User: The target is an acyl-CoA dehydrogenase family protein from Acinetobacter.

Target sequence: MILNAEQSMVQEMMRNYAQNQLKPTAAHRDKTHEFPAQELKDLGALGAMGMTVPDEWGGAGMDYVSLVLAIEEIAAGDGAISTIVSVQNSLICGITLAYGSEQQKQTYLPKFASGEWLGCFCLTDFAHSYASSPEPYFVQHLESFQHPYFII

Starting minibinder: DIYRRILNFLRNNLDILKAVLDAIEKNGGDGKFFFFPDFSPPTVIKILKEFAEKMEKRIKEVEEKIKNS

A model of the two together, with the target as the first chain:
Amino acid sequence: MILNAEQSMVQEMMRNYAQNQLKPTAAHRDKTHEFPAQELKDLGALGAMGMTVPDEWGGAGMDYVSLVLAIEEIAAGDGAISTIVSVQNSLICGITLAYGSEQQKQTYLPKFASGEWLGCFCLTDFAHSYASSPEPYFVQHLESFQHPYFII
Amino acid sequence: DIYRRILNFLRNNLDILKAVLDAIEKNGGDGKFFFFPDFSPPTVIKILKEFAEKMEKRIKEVEEKIKNS
Repeated sequence: MILNAEQSMVQEMMRNYAQNQLKPTAAHRDKTHEFPAQELKDLGALGAMGMTVPDEWGGAGMDYVSLVLAIEEIAAGDGAISTIVSVQNSLICGITLAYGSEQQKQTYLPKFASGEWLGCFCLTDFAHSYASSPEPYFVQHLESFQHPYFII
Repeated sequence: DIYRRILNFLRNNLDILKAVLDAIEKNGGDGKFFFFPDFSPPTVIKILKEFAEKMEKRIKEVEEKIKNS
């Protein structure tokens, strides 16, 4: 398969990050169960958390092939991180784009696409009182997170 | 082949979405999507099910492209 210039650039950028920053430390994160807060912040800065989100909502506005290539390169470095990034793009951003009101998209998509907010689904009986928070719970607790509020 | 890679990506994300729906149903049908506080739990479940159906349809379309190549 021949990639266009944008697809090739995305693949190279993600490969470089994954091989240099994810792969060398992935075994340690897996052993210690450390949450990859800095790695997700880096990936958000690279545009990986909203790859197909339109530019008007703060996304990278890239095609679906670029997204798949990026996730594959991230997975080659760290499989767990690739799952978080894949869910953020496909489920969190995808559902917000498909079903969000214009106000919801304006509020949430820039924060999802930058990676400042990670989307989550919480069961009512096990969730803290986060439903009315002006900021998403995971953003406020990213560095101090102790509970599995993520639904993989 | 790019279509097979897209298919694997779609299947992985659908599996995750189905696991979320299964967890909600096992816990009595309650669920929240923190970034949609105006949605009731039944509305969130409906949206997740509709999105899963969209993903299944997309998967079938990609499968047909693979068969016809």

Reply: All structures and effects on binding discussed here come from computation rather than measurement.

User: What happens on changing the binder's phenylalanine 34 to isoleucine?

Reply: Predicted affinity is essentially unchanged. In the binder's loop, Phe34 rests against the target's Cys122. With Ile34 the binder shifts, and the branched side chain meets the target's Tyr149 and Phe150 instead, perhaps an even trade of hydrophobic contacts. The starting design remains the running best.

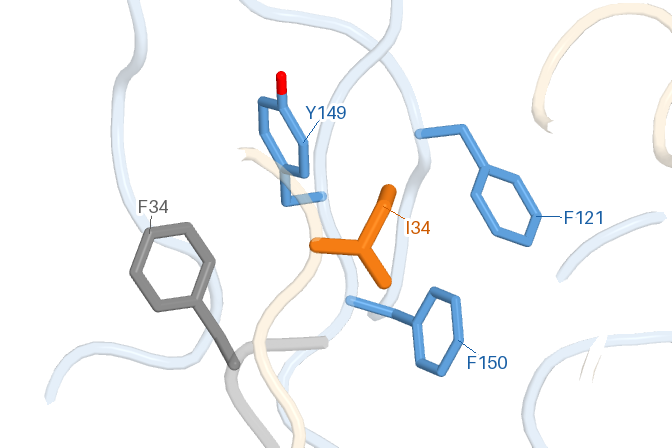
Phenylalanine 34 to isoleucine near the target's Phe121, Tyr149 and Phe150, with the old binder laid onto the new pose, the old side chain gray, the new one orange and target residues blue. Throughout, dashed lines are the polar contacts of just the one model drawn; the text goes by what most predictions agree on, which may be fewer bonds.

User: And phenylalanine 36 to leucine, in the same loop?

Reply: The design is expected to bind about as well, and the replacement is not kept. Phe36 lies against the target's Thr96, whereas the smaller Leu36 only grazes Ile95 and Thr96. The binder's Lys32 and Phe35 pick up contacts with the target's Thr124 and Ile92, respectively, which may compensate.

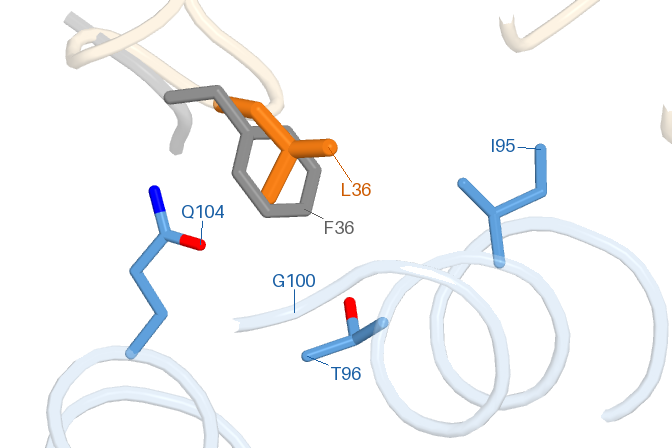
Phenylalanine 36 to leucine, with the target's Ile95, Thr96, Gly100 and Gln104.

User: What about glutamate 50 to tyrosine, in the binder's second helix?

Reply: This is expected to be a much weaker binder, so it is dropped. Both side chains merely brush the target's Tyr99, and the binder's Ile16 loses its contact with the target's Leu91. The bulky ring may disturb how the helices sit, but the contacts do little to explain so large a fall.

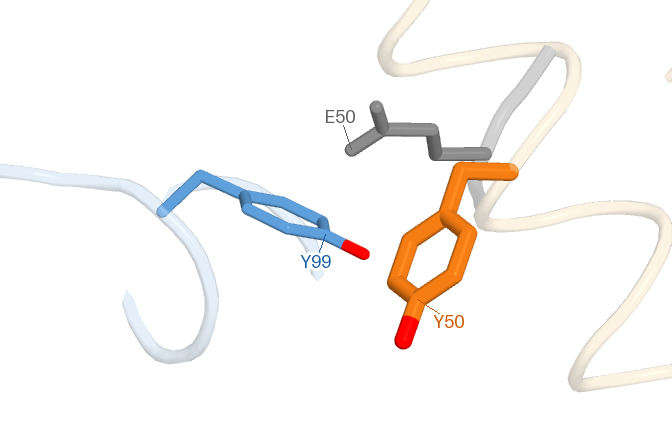
Glutamate 50 to tyrosine beside the target's Tyr99.

User: How does phenylalanine 34 to lysine fare?

Reply: Predicted affinity stays about level. The binder shifts, and the flexible, charged Lys34 only skims the target's Cys120 and Cys122, where the ring had packed against Cys122. That suggests the ring contributes little in this version of the loop. The running best stands.

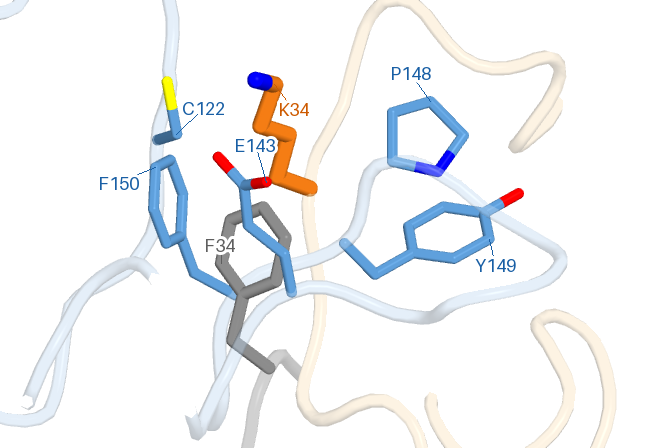
Phenylalanine 34 to lysine, with the old binder laid onto the new pose and the target's Cys122, Glu143, Pro148, Tyr149 and Phe150.

User: What does glutamate 50 to serine do?

Reply: It makes no clear difference to predicted affinity and is set aside. Unlike the glutamate, Ser50 sits against the target's Tyr99 and forms a hydrogen bond with it. Meanwhile the binder's Arg5 stops packing against the target's Glu72, possibly cancelling the gain.

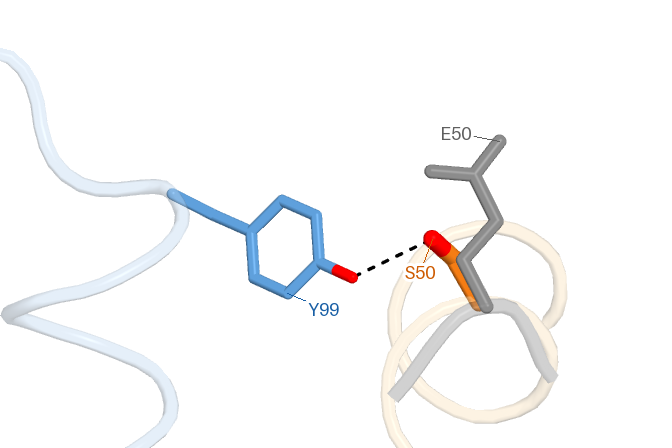
Glutamate 50 to serine next to the target's Tyr99.

User: Suppose the replacement is phenylalanine 35 to proline?

Reply: The design is expected to be a stronger binder and becomes the running best. Phe35 contacts the target's Tyr108 and Pro136; in a shifted pose, Pro35 nestles against Tyr108 and Phe112. The binder's Asp30 now touches and hydrogen-bonds to the target's Thr124, and its Phe34 pairs backbone to backbone with the target's Cys120. Proline restricts the backbone and stacks well on aromatic rings, so it may hold the loop in a shape that fits this surface.

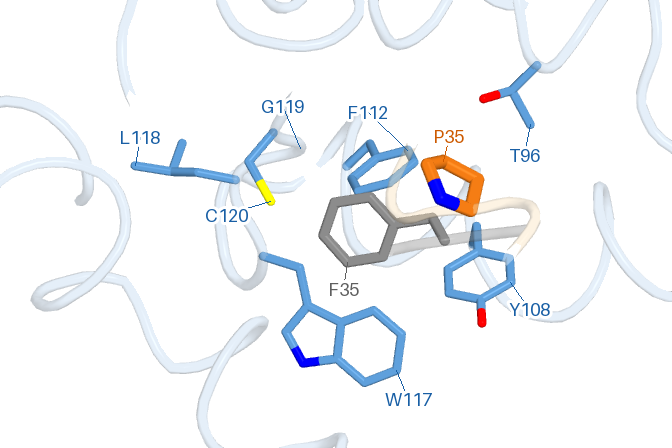
Phenylalanine 35 to proline among the target's Thr96, Tyr108, Phe112, Trp117, Leu118, Gly119 and Cys120.

User: With Pro35 in place, what about lysine 32 to serine?

Reply: Predicted affinity is lower, so the lysine stays. Lys32 makes a backbone hydrogen bond with the backbone of the target's Cys122, while Ser32 has no lasting contact. The binder's Asn27 also lets go of the target's Leu123, and its Asp30 of the target's Thr124. Serine could make the same backbone bond, so the side chain probably matters by influencing where the loop lies.

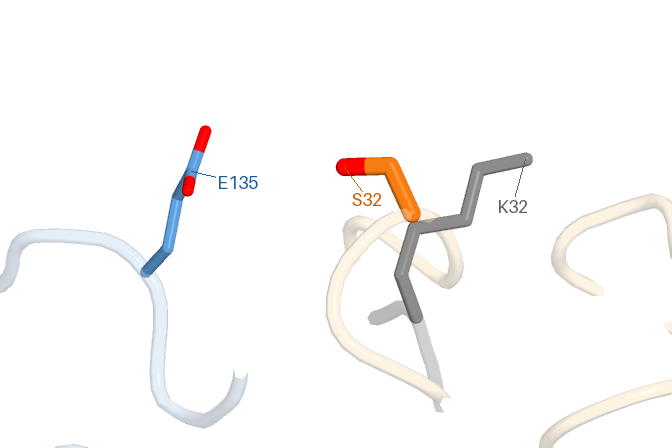
Lysine 32 to serine, with the old binder laid onto the new pose and the target's Glu135.

User: And phenylalanine 34 to arginine?

Reply: A weaker binder is expected, and the replacement is discarded. In the running best, Phe34 lies against the target's Tyr108, Phe112 and Cys120, with a backbone bond to Cys120. Arg34 holds no stable contact, and the binder moves. Its Phe33, Phe36 and Phe39 find new contacts, but the hold on the target's Leu123 and Thr124 loosens. Lysine was tolerated here before Pro35, so a long, charged side chain may be costly only once this position faces the hydrophobic patch.

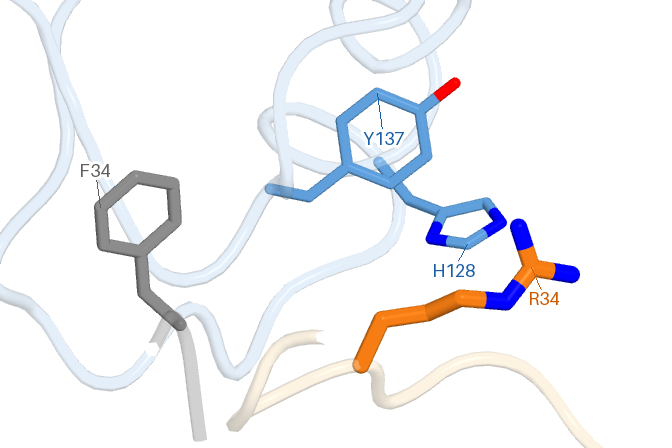
Phenylalanine 34 to arginine, with the old binder laid onto the new pose and the target's His128 and Tyr137.

User: What comes of isoleucine 2 to tyrosine, in the binder's first helix?

Reply: It lowers predicted affinity and is not carried forward. Ile2 fits against the target's Met1 and Val65; Tyr2 keeps Met1 but exchanges Val65 for Leu3. Farther away, the binder's Asp30 loses a hydrogen bond to the target's Thr124, and its Phe51 parts from the target's Ala98. A compact aliphatic side chain seems to suit this spot better.

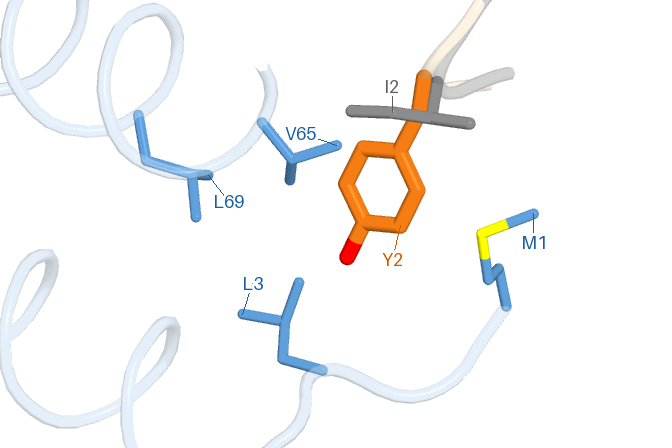
Isoleucine 2 to tyrosine, with the target's Met1, Leu3, Val65 and Leu69.

User: How does glutamate 50 to tyrosine behave alongside Pro35?

Reply: Predicted affinity is again far lower, and Glu50 stays. This time Tyr50 does pack against the target's Tyr99, but the binder's Asn27, Asp30 and Met55 lose packing with the target's Leu123, Thr124 and Leu91, respectively. Accommodating the ring may come at the expense of the wider interface.

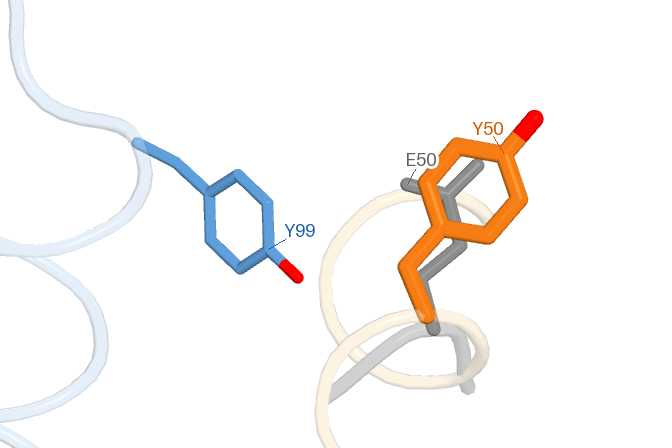
Glutamate 50 to tyrosine in the Pro35 design, with the target's Tyr99.

User: What about aspartate 30 to glycine together with glycine 31 to valine?

Reply: Predicted affinity is higher, making this the running best. Gly30 keeps the backbone hydrogen bond to the target's Thr124 and gives up the aspartate's other contacts there, but also removes a negative charge near the target's Asp125. Val31, like the glycine before it, only grazes the target's Cys122 and Thr124. The binder's Phe34 gains a backbone hydrogen bond to the target's Tyr108 and its Phe36 reaches the target's Ile95, while its Ile16 leaves the target's Leu91. Less repulsion or a better loop shape could be responsible; neither replacement can be credited alone.

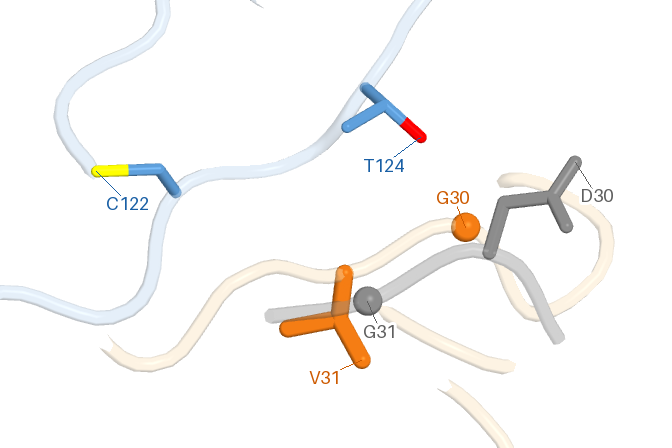
Aspartate 30 to glycine and glycine 31 to valine, with the target's Cys122 and Thr124.

User: What does a round with isoleucine 16 to alanine and phenylalanine 51 to methionine give?

Reply: The result is expected to be a far weaker binder, and both are dropped. In the binder's first helix, Ala16 scarcely reaches the target's Val87, which Ile16 covered. In the second, Phe51 spans the target's Leu91, Gly94, Ile95 and Tyr99, whereas Met51 retains only Leu91 and Ile95. The binder's Leu10 also comes away from the target's Tyr64. Lost hydrophobic packing probably outweighs some new hydrogen bonds elsewhere, though each replacement's share is unclear.

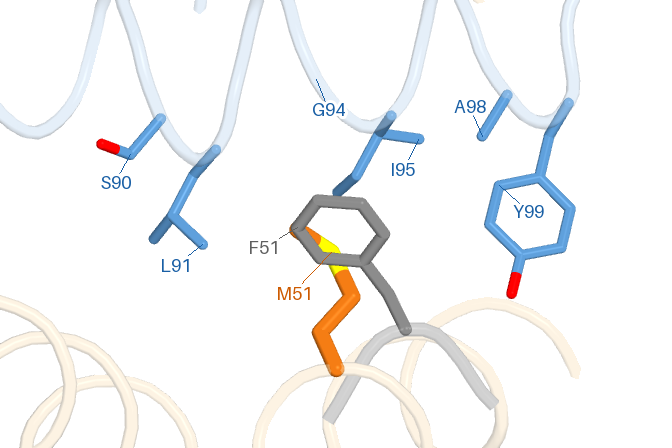
Phenylalanine 51 to methionine, with the target's Ser90, Leu91, Gly94, Ile95, Ala98 and Tyr99.

User: And alanine 19 to glutamine?

Reply: Predicted affinity hardly moves, so the running best stands. Neither side chain at this first-helix position makes steady contact with the target. The contacts that the binder's Phe34 and Phe36 recently gained disappear, without evident cost.

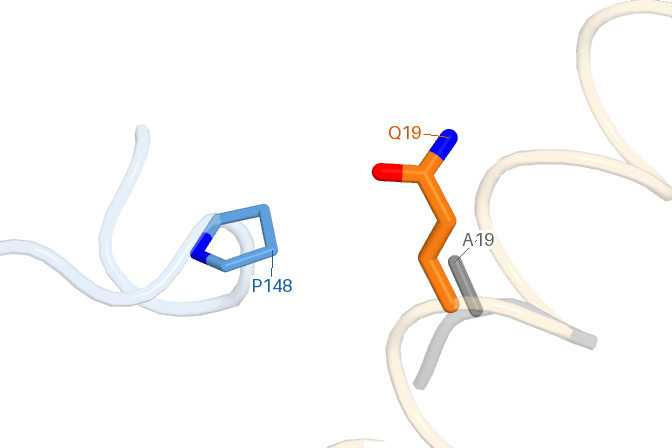
Alanine 19 to glutamine, with the target's Pro148.

User: What about phenylalanine 51 to leucine?

Reply: This design is expected to be a weaker binder, so Phe51 stays. Leu51 touches only the target's Ile95, giving up Leu91, Gly94 and Tyr99. The binder's Ile6 and Leu10 both lose the target's Tyr64, although new hydrogen bonds appear elsewhere. As with methionine, hydrophobicity alone seems insufficient: the broad, flat ring probably fills the space beside the target's Gly94 better.

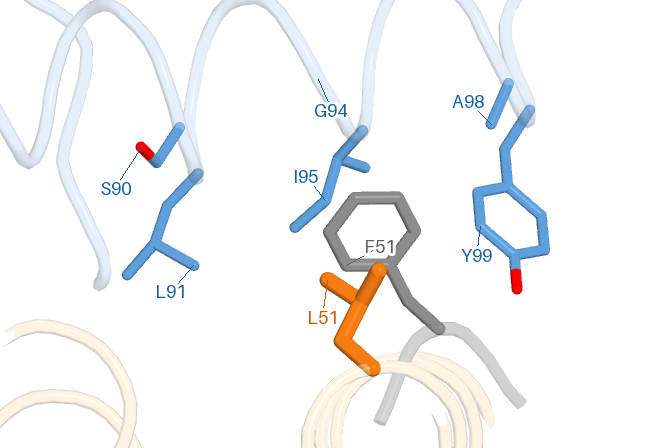
Phenylalanine 51 to leucine, with the target's Ser90, Leu91, Gly94, Ile95, Ala98 and Tyr99.

User: How does glutamate 50 to glutamine compare?

Reply: Predicted affinity is much the same, and the replacement is not adopted. Gln50 settles against the target's Tyr99, which Glu50 only brushes, and the binder's Ile16 regains the target's Leu91. Together with the serine result, this suggests the negative charge is dispensable.

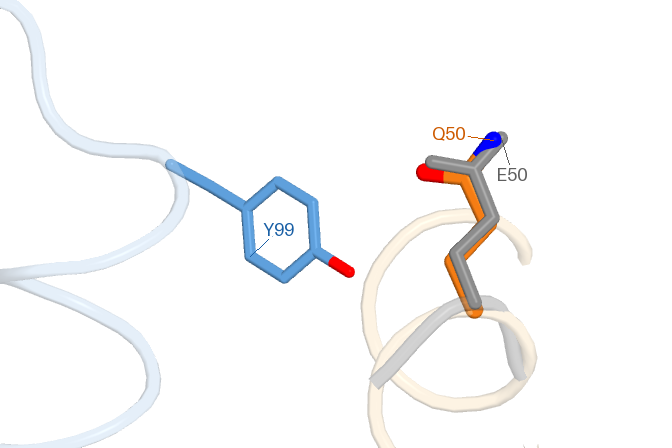
Glutamate 50 to glutamine alongside the target's Tyr99.

User: And phenylalanine 34 to proline?

Reply: A stronger binder is expected, and it becomes the running best. Phe34 by now leans on the target's Val139; Pro34 instead tucks against Cys120 and Cys122, keeping the backbone hydrogen bond to Tyr108. The binder's Pro35 gains a backbone hydrogen bond to the target's Gln104. Adjacent prolines plausibly stiffen the loop in a shape that presents its backbone to the target.

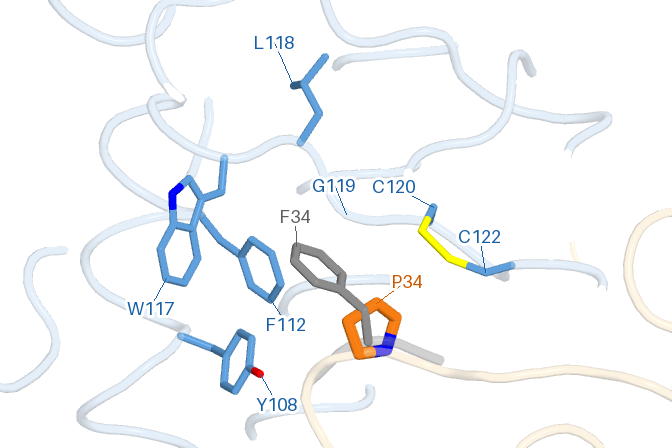
Phenylalanine 34 to proline among the target's Tyr108, Phe112, Trp117, Leu118, Gly119, Cys120 and Cys122.

User: Which design is best overall, and what does this target want?

Reply: The best carries Gly30, Val31, Pro34 and Pro35. Its predicted affinity is far higher than the starting design's, and its interface is modelled with confidence.

Final sequence: DIYRRILNFLRNNLDILKAVLDAIEKNGGGVKFPPFPDFSPPTVIKILKEFAEKMEKRIKEVEEKIKNS

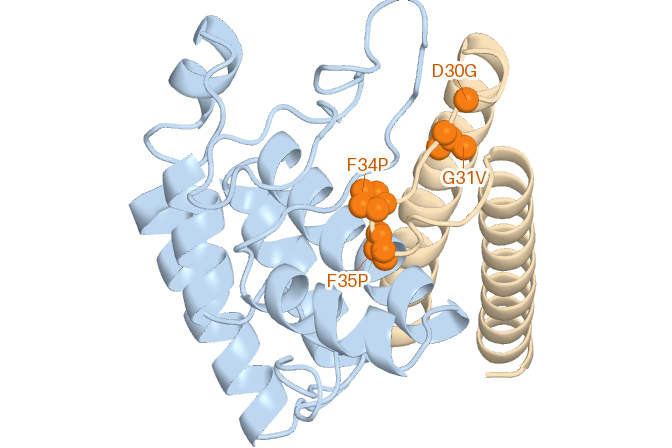
The whole final complex, with the target pale blue, the binder pale orange and side chains that differ from the start as orange spheres.

The predictions favor hydrophobic helix faces joined by a well-shaped loop. In the binder's first helix, Ile2 covers the target's Met1 and Val65, while Ile6, Phe9 and Leu10 gather around the target's Tyr64. The binder's Ile16, Leu17, Val20 and Ile24 continue along the target's Val87, Leu91, Phe121 and Leu123. Polar support comes from the binder's Arg5, in a salt bridge with the target's Glu72, and its Asn13, hydrogen-bonded to the target's Ser86. In the second helix, an aromatic ring is favored at 51, against the target's Leu91, Gly94, Ile95 and Tyr99.

In the binder's loop, the predictions favor prolines at 34 and 35 near the target's Tyr108, the Gly30 and Val31 pair, and lysine at 32. Gly30 and Lys32 bond through their backbones to the target's Thr124 and Cys122, while the binder's Phe33 and Phe36 cover the target's Ile95.

They disfavor tyrosine at binder positions 2 and 50, leucine at 51, Ala16 combined with Met51, and, with Pro35 present, serine at 32 or arginine at 34. Glutamine at 19, or serine or glutamine at 50, leaves predicted affinity about the same.